User: How does a minibinder grip a site that mixes acidic side chains, which are costly to strip of water, with oily groups that prefer to be covered? The target is a bacterial DUF2442 domain-containing protein.

Target sequence: MIPDVIDFEILADYKIKVKLSNGKTGIFDVAPYLDKGIFTELKDYNYFKRARIEFGTIVWPNEQDFSPETIEIKMKEIEHNKPLQQTA

Starting binder: GEEEKEKAAEILRKMIALFEGALPEVAPFLSEEQKEEAEEVIAELREKVDAGEDAEELIEYLIRFFRKLLDDPELMEKRFDLMKKFRAVMQ

Co-folded model of the target and the binder:
Amino acid sequence: MIPDVIDFEILADYKIKVKLSNGKTGIFDVAPYLDKGIFTELKDYNYFKRARIEFGTIVWPNEQDFSPETIEIKMKEIEHNKPLQQTA
Amino acid sequence: GEEEKEKAAEILRKMIALFEGALPEVAPFLSEEQKEEAEEVIAELREKVDAGEDAEELIEYLIRFFRKLLDDPELMEKRFDLMKKFRAVMQ
């Protein structure tokens, strides 16, 4: 069963708070990908903020995406006590 | 309207053709079951669009299907390239 991304919030340091359709919430760290080919454009934080949800996952304007499976596997479950990173 | 439905159907047919054309490059990473499933999905989508079914729903189905099918680290650039082609057609 593959979950959809149903909501997200851009956080500091290239982190994204993600809510999945299966009830899981976590923090997905994009930083490890920023030196990898198609993802280098995300280093521009103004561009990084232009993420959107499309067809169940997070996509950027030039079509960078992550599969929902990759997000679920790599995200760290919600970490409490992080200001702004946990607000809606 | 009727014009928007006809445009969506034309878009979907182009996307199906792009996906079908990409299959040979990704086939070495697919199981025989995945290859058969991809061919069945292509055939079903063509039948449904020709029957007048809602092309916008079928476009979403195709995109979700190909993302799942190509969810392999070795296929990441091919998925990216195919999605860019889809977007160009959807313009």

Model: It has to balance charge, shape and burial. Every structure here is modelled, so each binding effect is a prediction, not a measurement. The starting binder, our first reference, meets the site with helices 3 and 4 and their connecting loop. Residues are the binder's unless labelled as the target's.

User: V49 in helix 2 has no steady target contact, while F80 in helix 4 rests against target I38, E63 and Q64. What is your verdict on V49L+F80A?

Model: Favourable; predicted binding goes up, and this becomes the reference. L49 stays off the interface, A80 still meets target I38 and E63, and M76 gains target F66. A smaller residue at 80 may let the helix settle, though either substitution could be responsible.

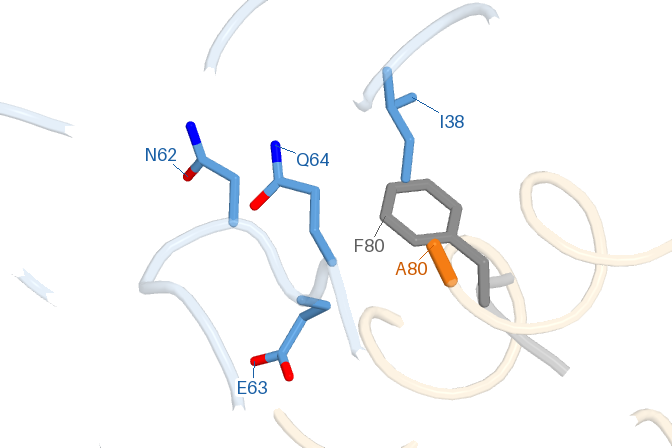
F80A, with the old side chain gray, the new one orange, and target I38, N62, E63 and Q64 blue. In every panel, a dashed line is a polar contact in that particular model; the text goes by what most predictions agree on, which may be fewer bonds.

User: In helix 4, R79 holds target D65 by a salt bridge and a backbone hydrogen bond, and M83 touches target E63. Is R79V+M83Y better, worse or the same?

Model: Far worse in the prediction, with no reliable placement on the target. Valine cannot pair with an acid and tyrosine may crowd the interface, but both explanations are inferences.

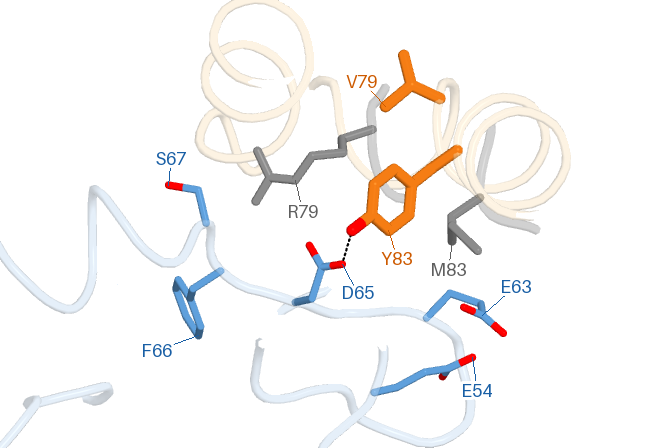
R79V+M83Y with target E54, E63 and D65.

User: In helix 3, I63 and R64 lie against target F55, and R64 pairs with target D4. Does I63W+R64M weaken or strengthen the grip?

Model: It greatly weakens the predicted grip. W63 still meets target F55, but M64 only grazes target D4 and F55. Losing the salt bridge is a plausible cost.

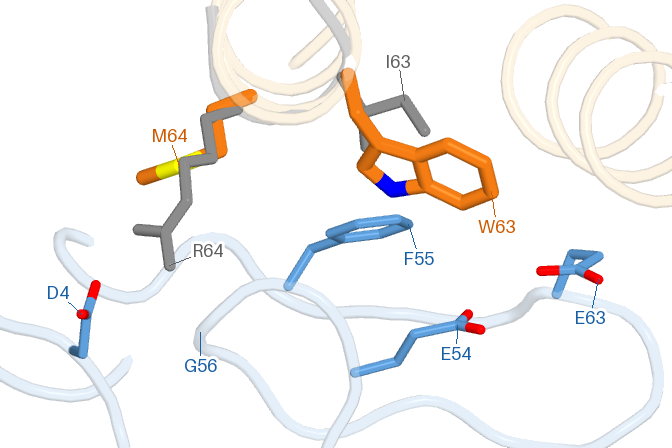
I63W+R64M with target D4 and F55.

User: E77 in helix 4 touches target G37 and I38, hydrogen-bonding to the latter's backbone, while I63 meets target F55. True or false: I63S+E77R makes a weaker binder.

Model: True, it is predicted to be much weaker. S63 and R77 still reach target F55 and I38 respectively, but backbone hydrogen bonds from positions 67, 77 and 79 disappear. Serine may also cover the aromatic ring poorly.

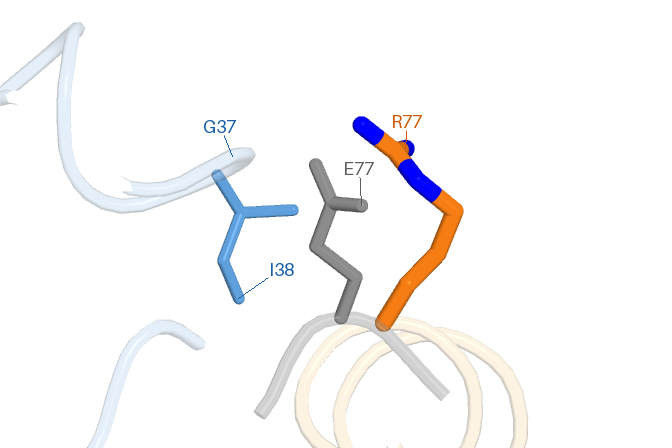
E77R with target G37 and I38.

User: A22 in helix 1 lacks a steady target partner, and A80 touches target I38 and E63. Is A22V+A80F likely to harm binding?

Model: Yes, it is predicted to. V22 gains nothing, F80 reaches the same residues as alanine, and M76 loses target F66. This reverses the earlier gain and suggests that 80 prefers a small residue, although V22 could contribute.

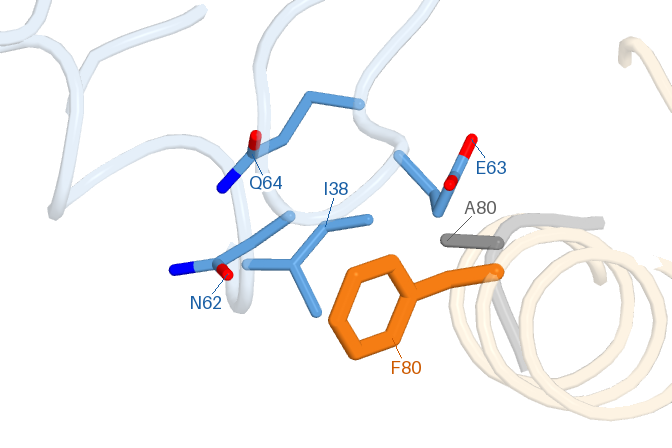
A80F with target I38, E63 and Q64.

User: R67 in helix 3 pairs with target E54 and D65, bonds to the former's backbone and touches target T57. R87 in helix 4 pairs with target E54 and E63. Does binding rise after R67F+R87K?

Model: No, predicted binding falls. K87 keeps its salt bridges, whereas F67 merely leans on target T57 and D65. An uncharged ring probably serves these acids poorly.

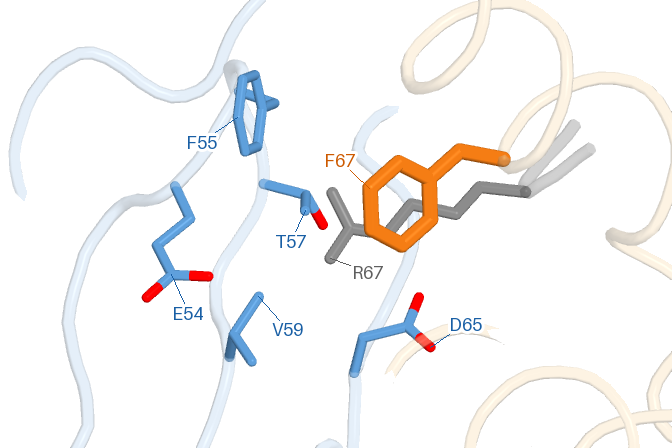
R67F with target E54, T57 and D65.

User: What about I63V+R67W, replacing the isoleucine on target F55 and the arginine between target E54 and D65?

Model: Strongly unfavourable; computed binding drops, and the binder's position is too uncertain to assign contacts. Tryptophan, like phenylalanine, lacks the charge that 67 seems to need, and valine may reduce packing.

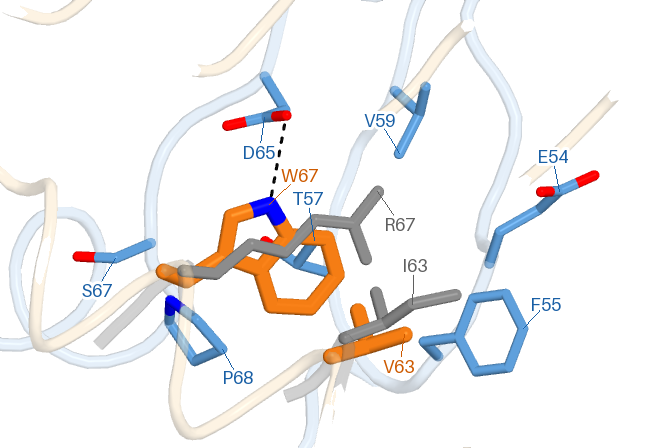
I63V+R67W with target E54, F55 and D65.

User: In helix 4, M83 touches target E63, and K84 lies along target N62 and E63. How does M83V+K84R compare with the reference?

Model: It is predicted to be far worse. R84 adds a hydrogen bond to the backbone of target N62, but V83 scarcely reaches target E63 and D65, and K68 loses target I2. Short, branched valine may lack both methionine's reach and its ease in a helix.

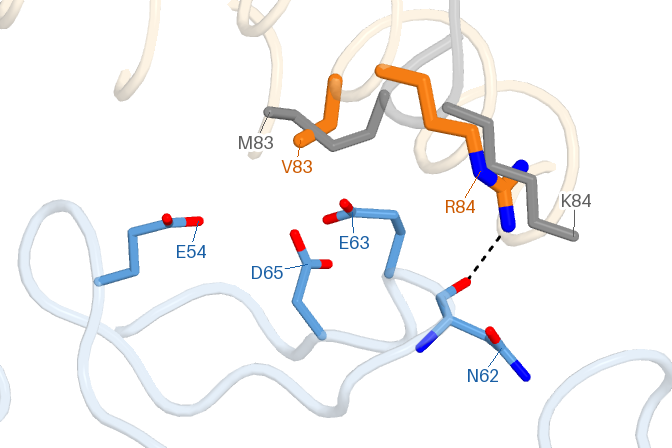
M83V+K84R with target N62, E63 and D65.

User: K68 in helix 3 touches target I2, while P73, early in helix 4, makes no lasting contact. Does K68R+P73I loosen or tighten the grip?

Model: It greatly tightens the modelled grip, and both substitutions join the reference. R68 stays on target I2, while I73 and M76 now meet target K36, although M76 loses target Y33 and F66. Replacing proline may add useful nonpolar surface and relax the backbone, but its effect cannot be separated from that of R68.

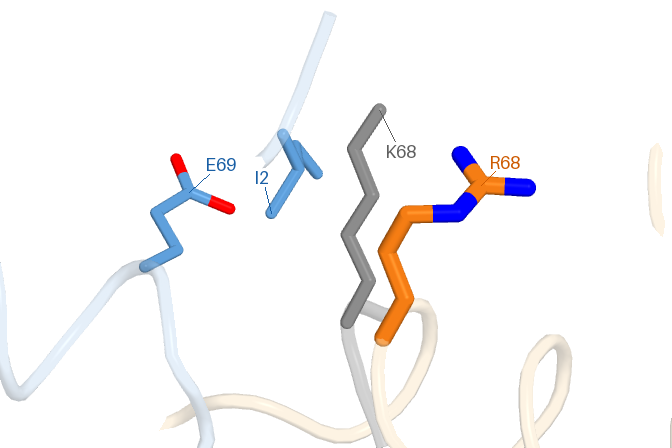
K68R with target I2 and E69.

User: A80 now touches only target E63, and R87 bridges target E54 and E63. True or false: A80Y+R87Q weakens binding.

Model: True, and the predicted loss is large. Y80 reaches target I38, E63 and Q64, while Q87 touches target E63 without either salt bridge. Lost charge and renewed bulk at 80 could both hurt, despite the ring's wider contact.

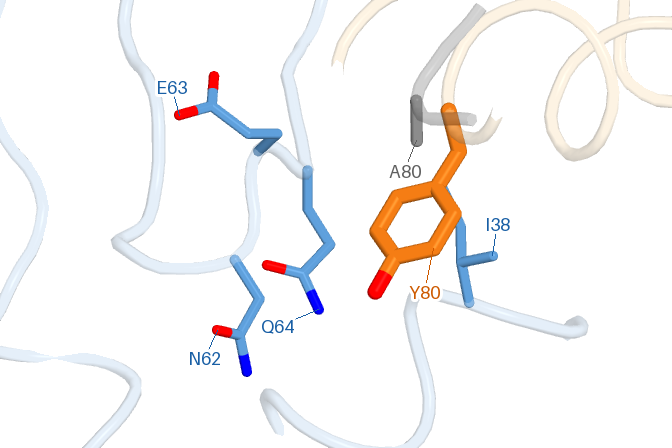
A80Y with target I38, E63 and Q64.

User: E77 rests on target I38, and R87 pairs with its acids close to positively charged target R52. Is E77W+R87K likely to be harmful?

Model: Yes, the expected harm is severe. W77 only brushes target I38. K87 keeps its salt bridges, but R67 loses its bridge to target E54, and R64 no longer lies against target F55. The disturbance seems to spread to helix 3.

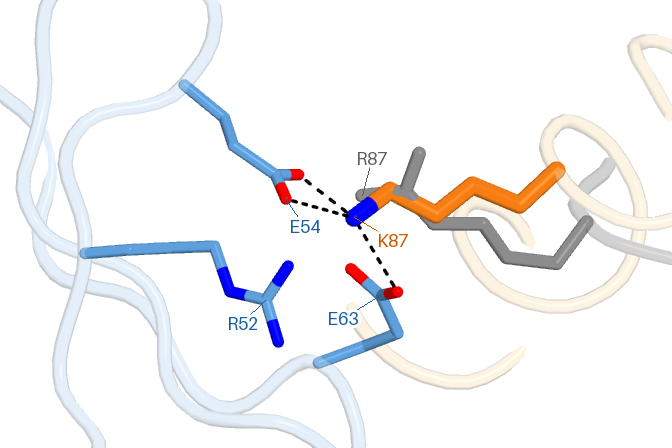
R87K with target R52, E54 and E63.

User: A17 in helix 1 has no regular target contact, and M76 in helix 4 touches target K36 and F39. Determine whether binding rises after A17E+M76A.

Model: Yes, predicted binding rises, making this the reference. E17 stays off the interface, A76 meets target I38 and F39, and I73 gains target Y33 and F39. Trimming 76 may let I73 reach the aromatic patch, though E17 could also matter.

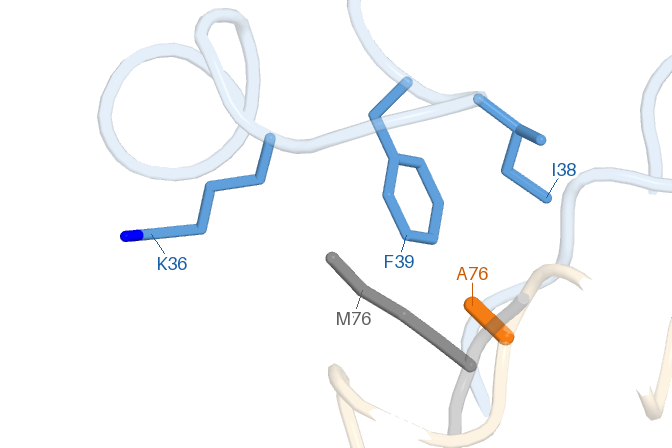
M76A with target K36, I38 and F39.

User: E60 in helix 3 lies against target F55, and A76 against target I38 and F39. What is the verdict on E60Q+A76V?

Model: Very unfavourable; predicted binding goes down sharply. Both new residues keep those partners, so their own contacts explain little. R67 loses its salt bridge to target E54, perhaps because the binder shifts.

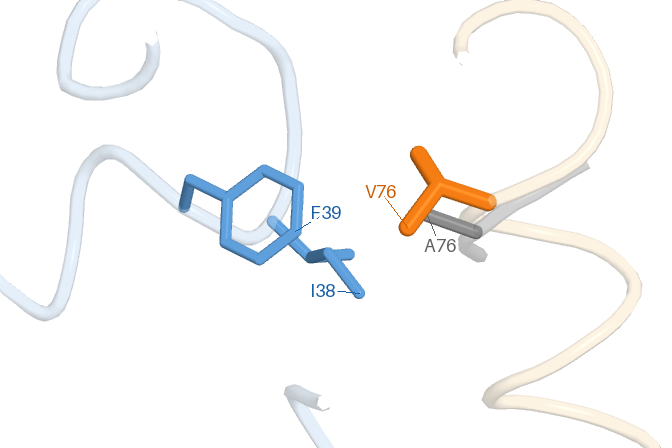
A76V with target I38 and F39.

User: R64 pairs with target D4, touches target F55 and bonds to its backbone, while R79 pairs with target D65. Is R64N+R79Q better, worse or the same?

Model: Far worse by prediction, and no trustworthy bound arrangement emerges. These shorter, neutral amides can form hydrogen bonds, but probably cannot replace arginine's reach and charge.

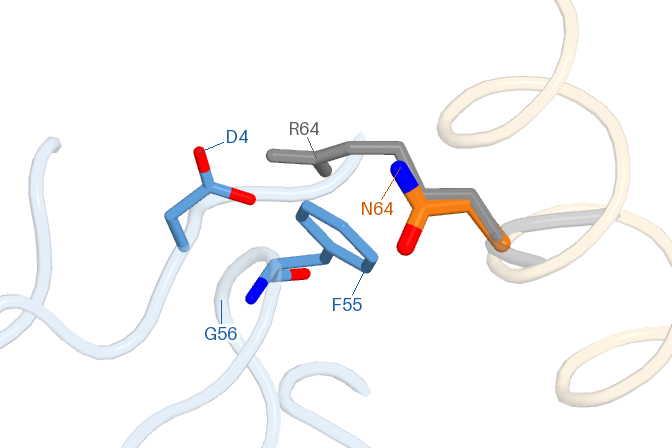
R64N, laid onto the reference's pose, with target D4, F55 and G56.

User: Loop residue D71 hydrogen-bonds to target S67 and T70 near the like-charged target E69, and R64 holds target D4 and F55. Does R64M+D71N weaken or strengthen the grip?

Model: It weakens the computed grip greatly. M64 hardly meets target F55, and N71 just skims target S67, E69 and T70. Any relief from repulsion is apparently outweighed by the lost salt bridge and hydrogen bonds.

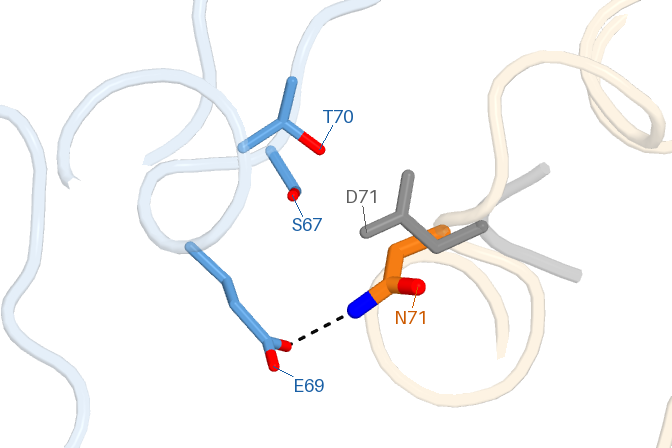
D71N with target S67, E69 and T70.

User: E60 touches target F55, and K84 touches target N62 and E63. True or false: E60T+K84T gives a weaker binder.

Model: True, far weaker in the model. T60 stays on target F55, but T84 makes only glancing contact with target E63. Threonine may be too short at 84, and its branching generally suits helices poorly.

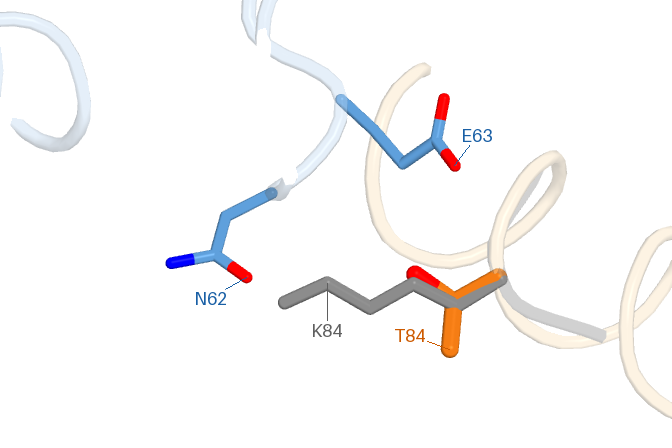
K84T with target N62 and E63.

User: With E60 on target F55 and A76 on target I38 and F39, is E60L+A76W likely to do harm?

Model: Yes, a great deal is predicted. L60 keeps its partner and W76 adds target Y33 and K36, yet R64 loses its packing against target F55 and R67 its bridge to target E54. The large ring may lever the binder out of position.

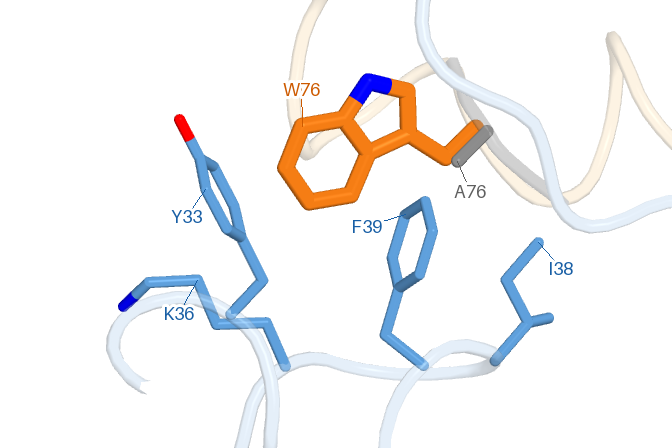
A76W with target Y33, K36, I38 and F39.

User: E44 in helix 2 has no persistent target contact, while E60 meets target F55. Does binding rise after E44L+E60K?

Model: No, predicted binding falls steeply. L44 gains no partner and K60 still touches target F55, but R64 stops packing there. Lysine may repel R64, one helical turn away, though L44 could share the blame.

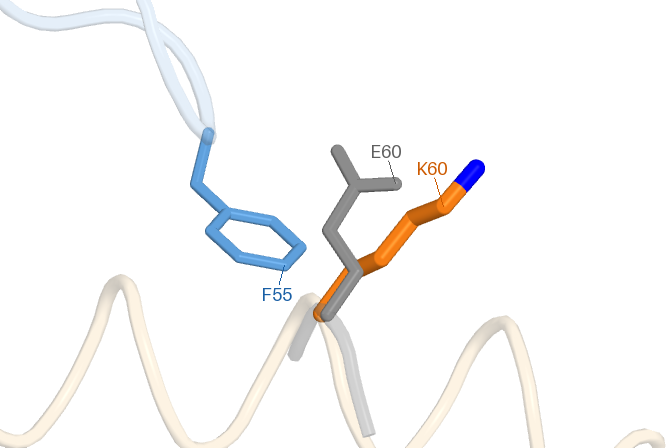
E60K with target F55.

User: What is your verdict on E60V+R87K, replacing the glutamate on target F55 and the arginine bridging target E54 and E63?

Model: Unfavourable; modelled binding goes down. V60 and K87 keep those interactions, but R64 again loses its packing against target F55. Glutamate at 60 may help position R64, which would fit every replacement faring worse, although none comes alone.

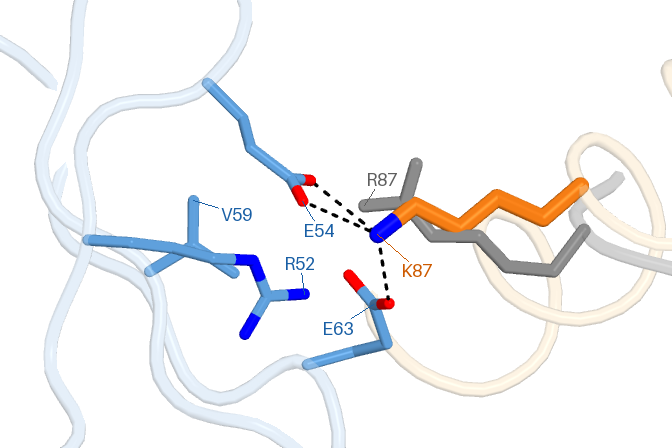
R87K with target R52, E54, V59 and E63.

User: Which design stands best overall?

Model: The one carrying A17E+V49L+K68R+P73I+M76A+F80A. It is predicted to bind far better than the start, with a confidently modelled interface.

Final binder: GEEEKEKAAEILRKMIELFEGALPEVAPFLSEEQKEEAEEVIAELREKLDAGEDAEELIEYLIRFFRRLLDDIELAEKRADLMKKFRAVMQ

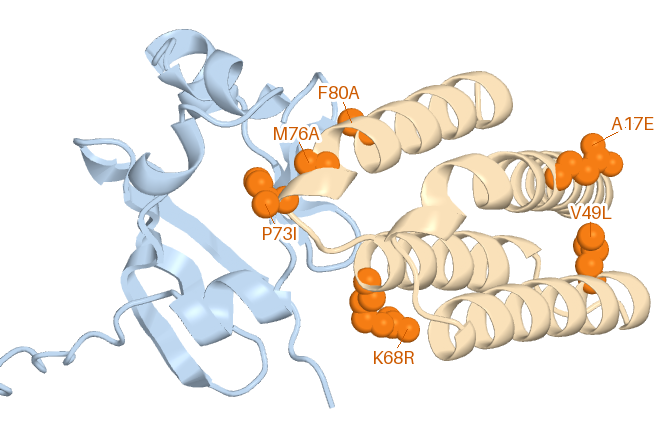
The final complex, with the target pale blue, the binder pale orange, and side chains that differ from the start as orange spheres.

User: What does this target want from a binder?

Model: The predictions favour long, positive side chains facing its acids: R64 for target D4, R67 for target E54 and D65, R79 for target D65, and R87 for target E54 and E63. They also favour E60 and I63 beside target F55, R68 on target I2, D71 bonding to target S67 and T70, and the reach of M83 and K84 along target E63. At the patch formed by target Y33, I38 and F39, they favour nonpolar I73 with a small A76, followed by A80 a turn later.

Because the substitutions come in pairs, each preference is an inference. Within that limit, the predictions argue against neutralising the salt-bridging arginines, replacing E60, I63, D71 or E77, shortening 83 or 84, and adding bulk at 76 or 80, even when the larger residue touches more of the target.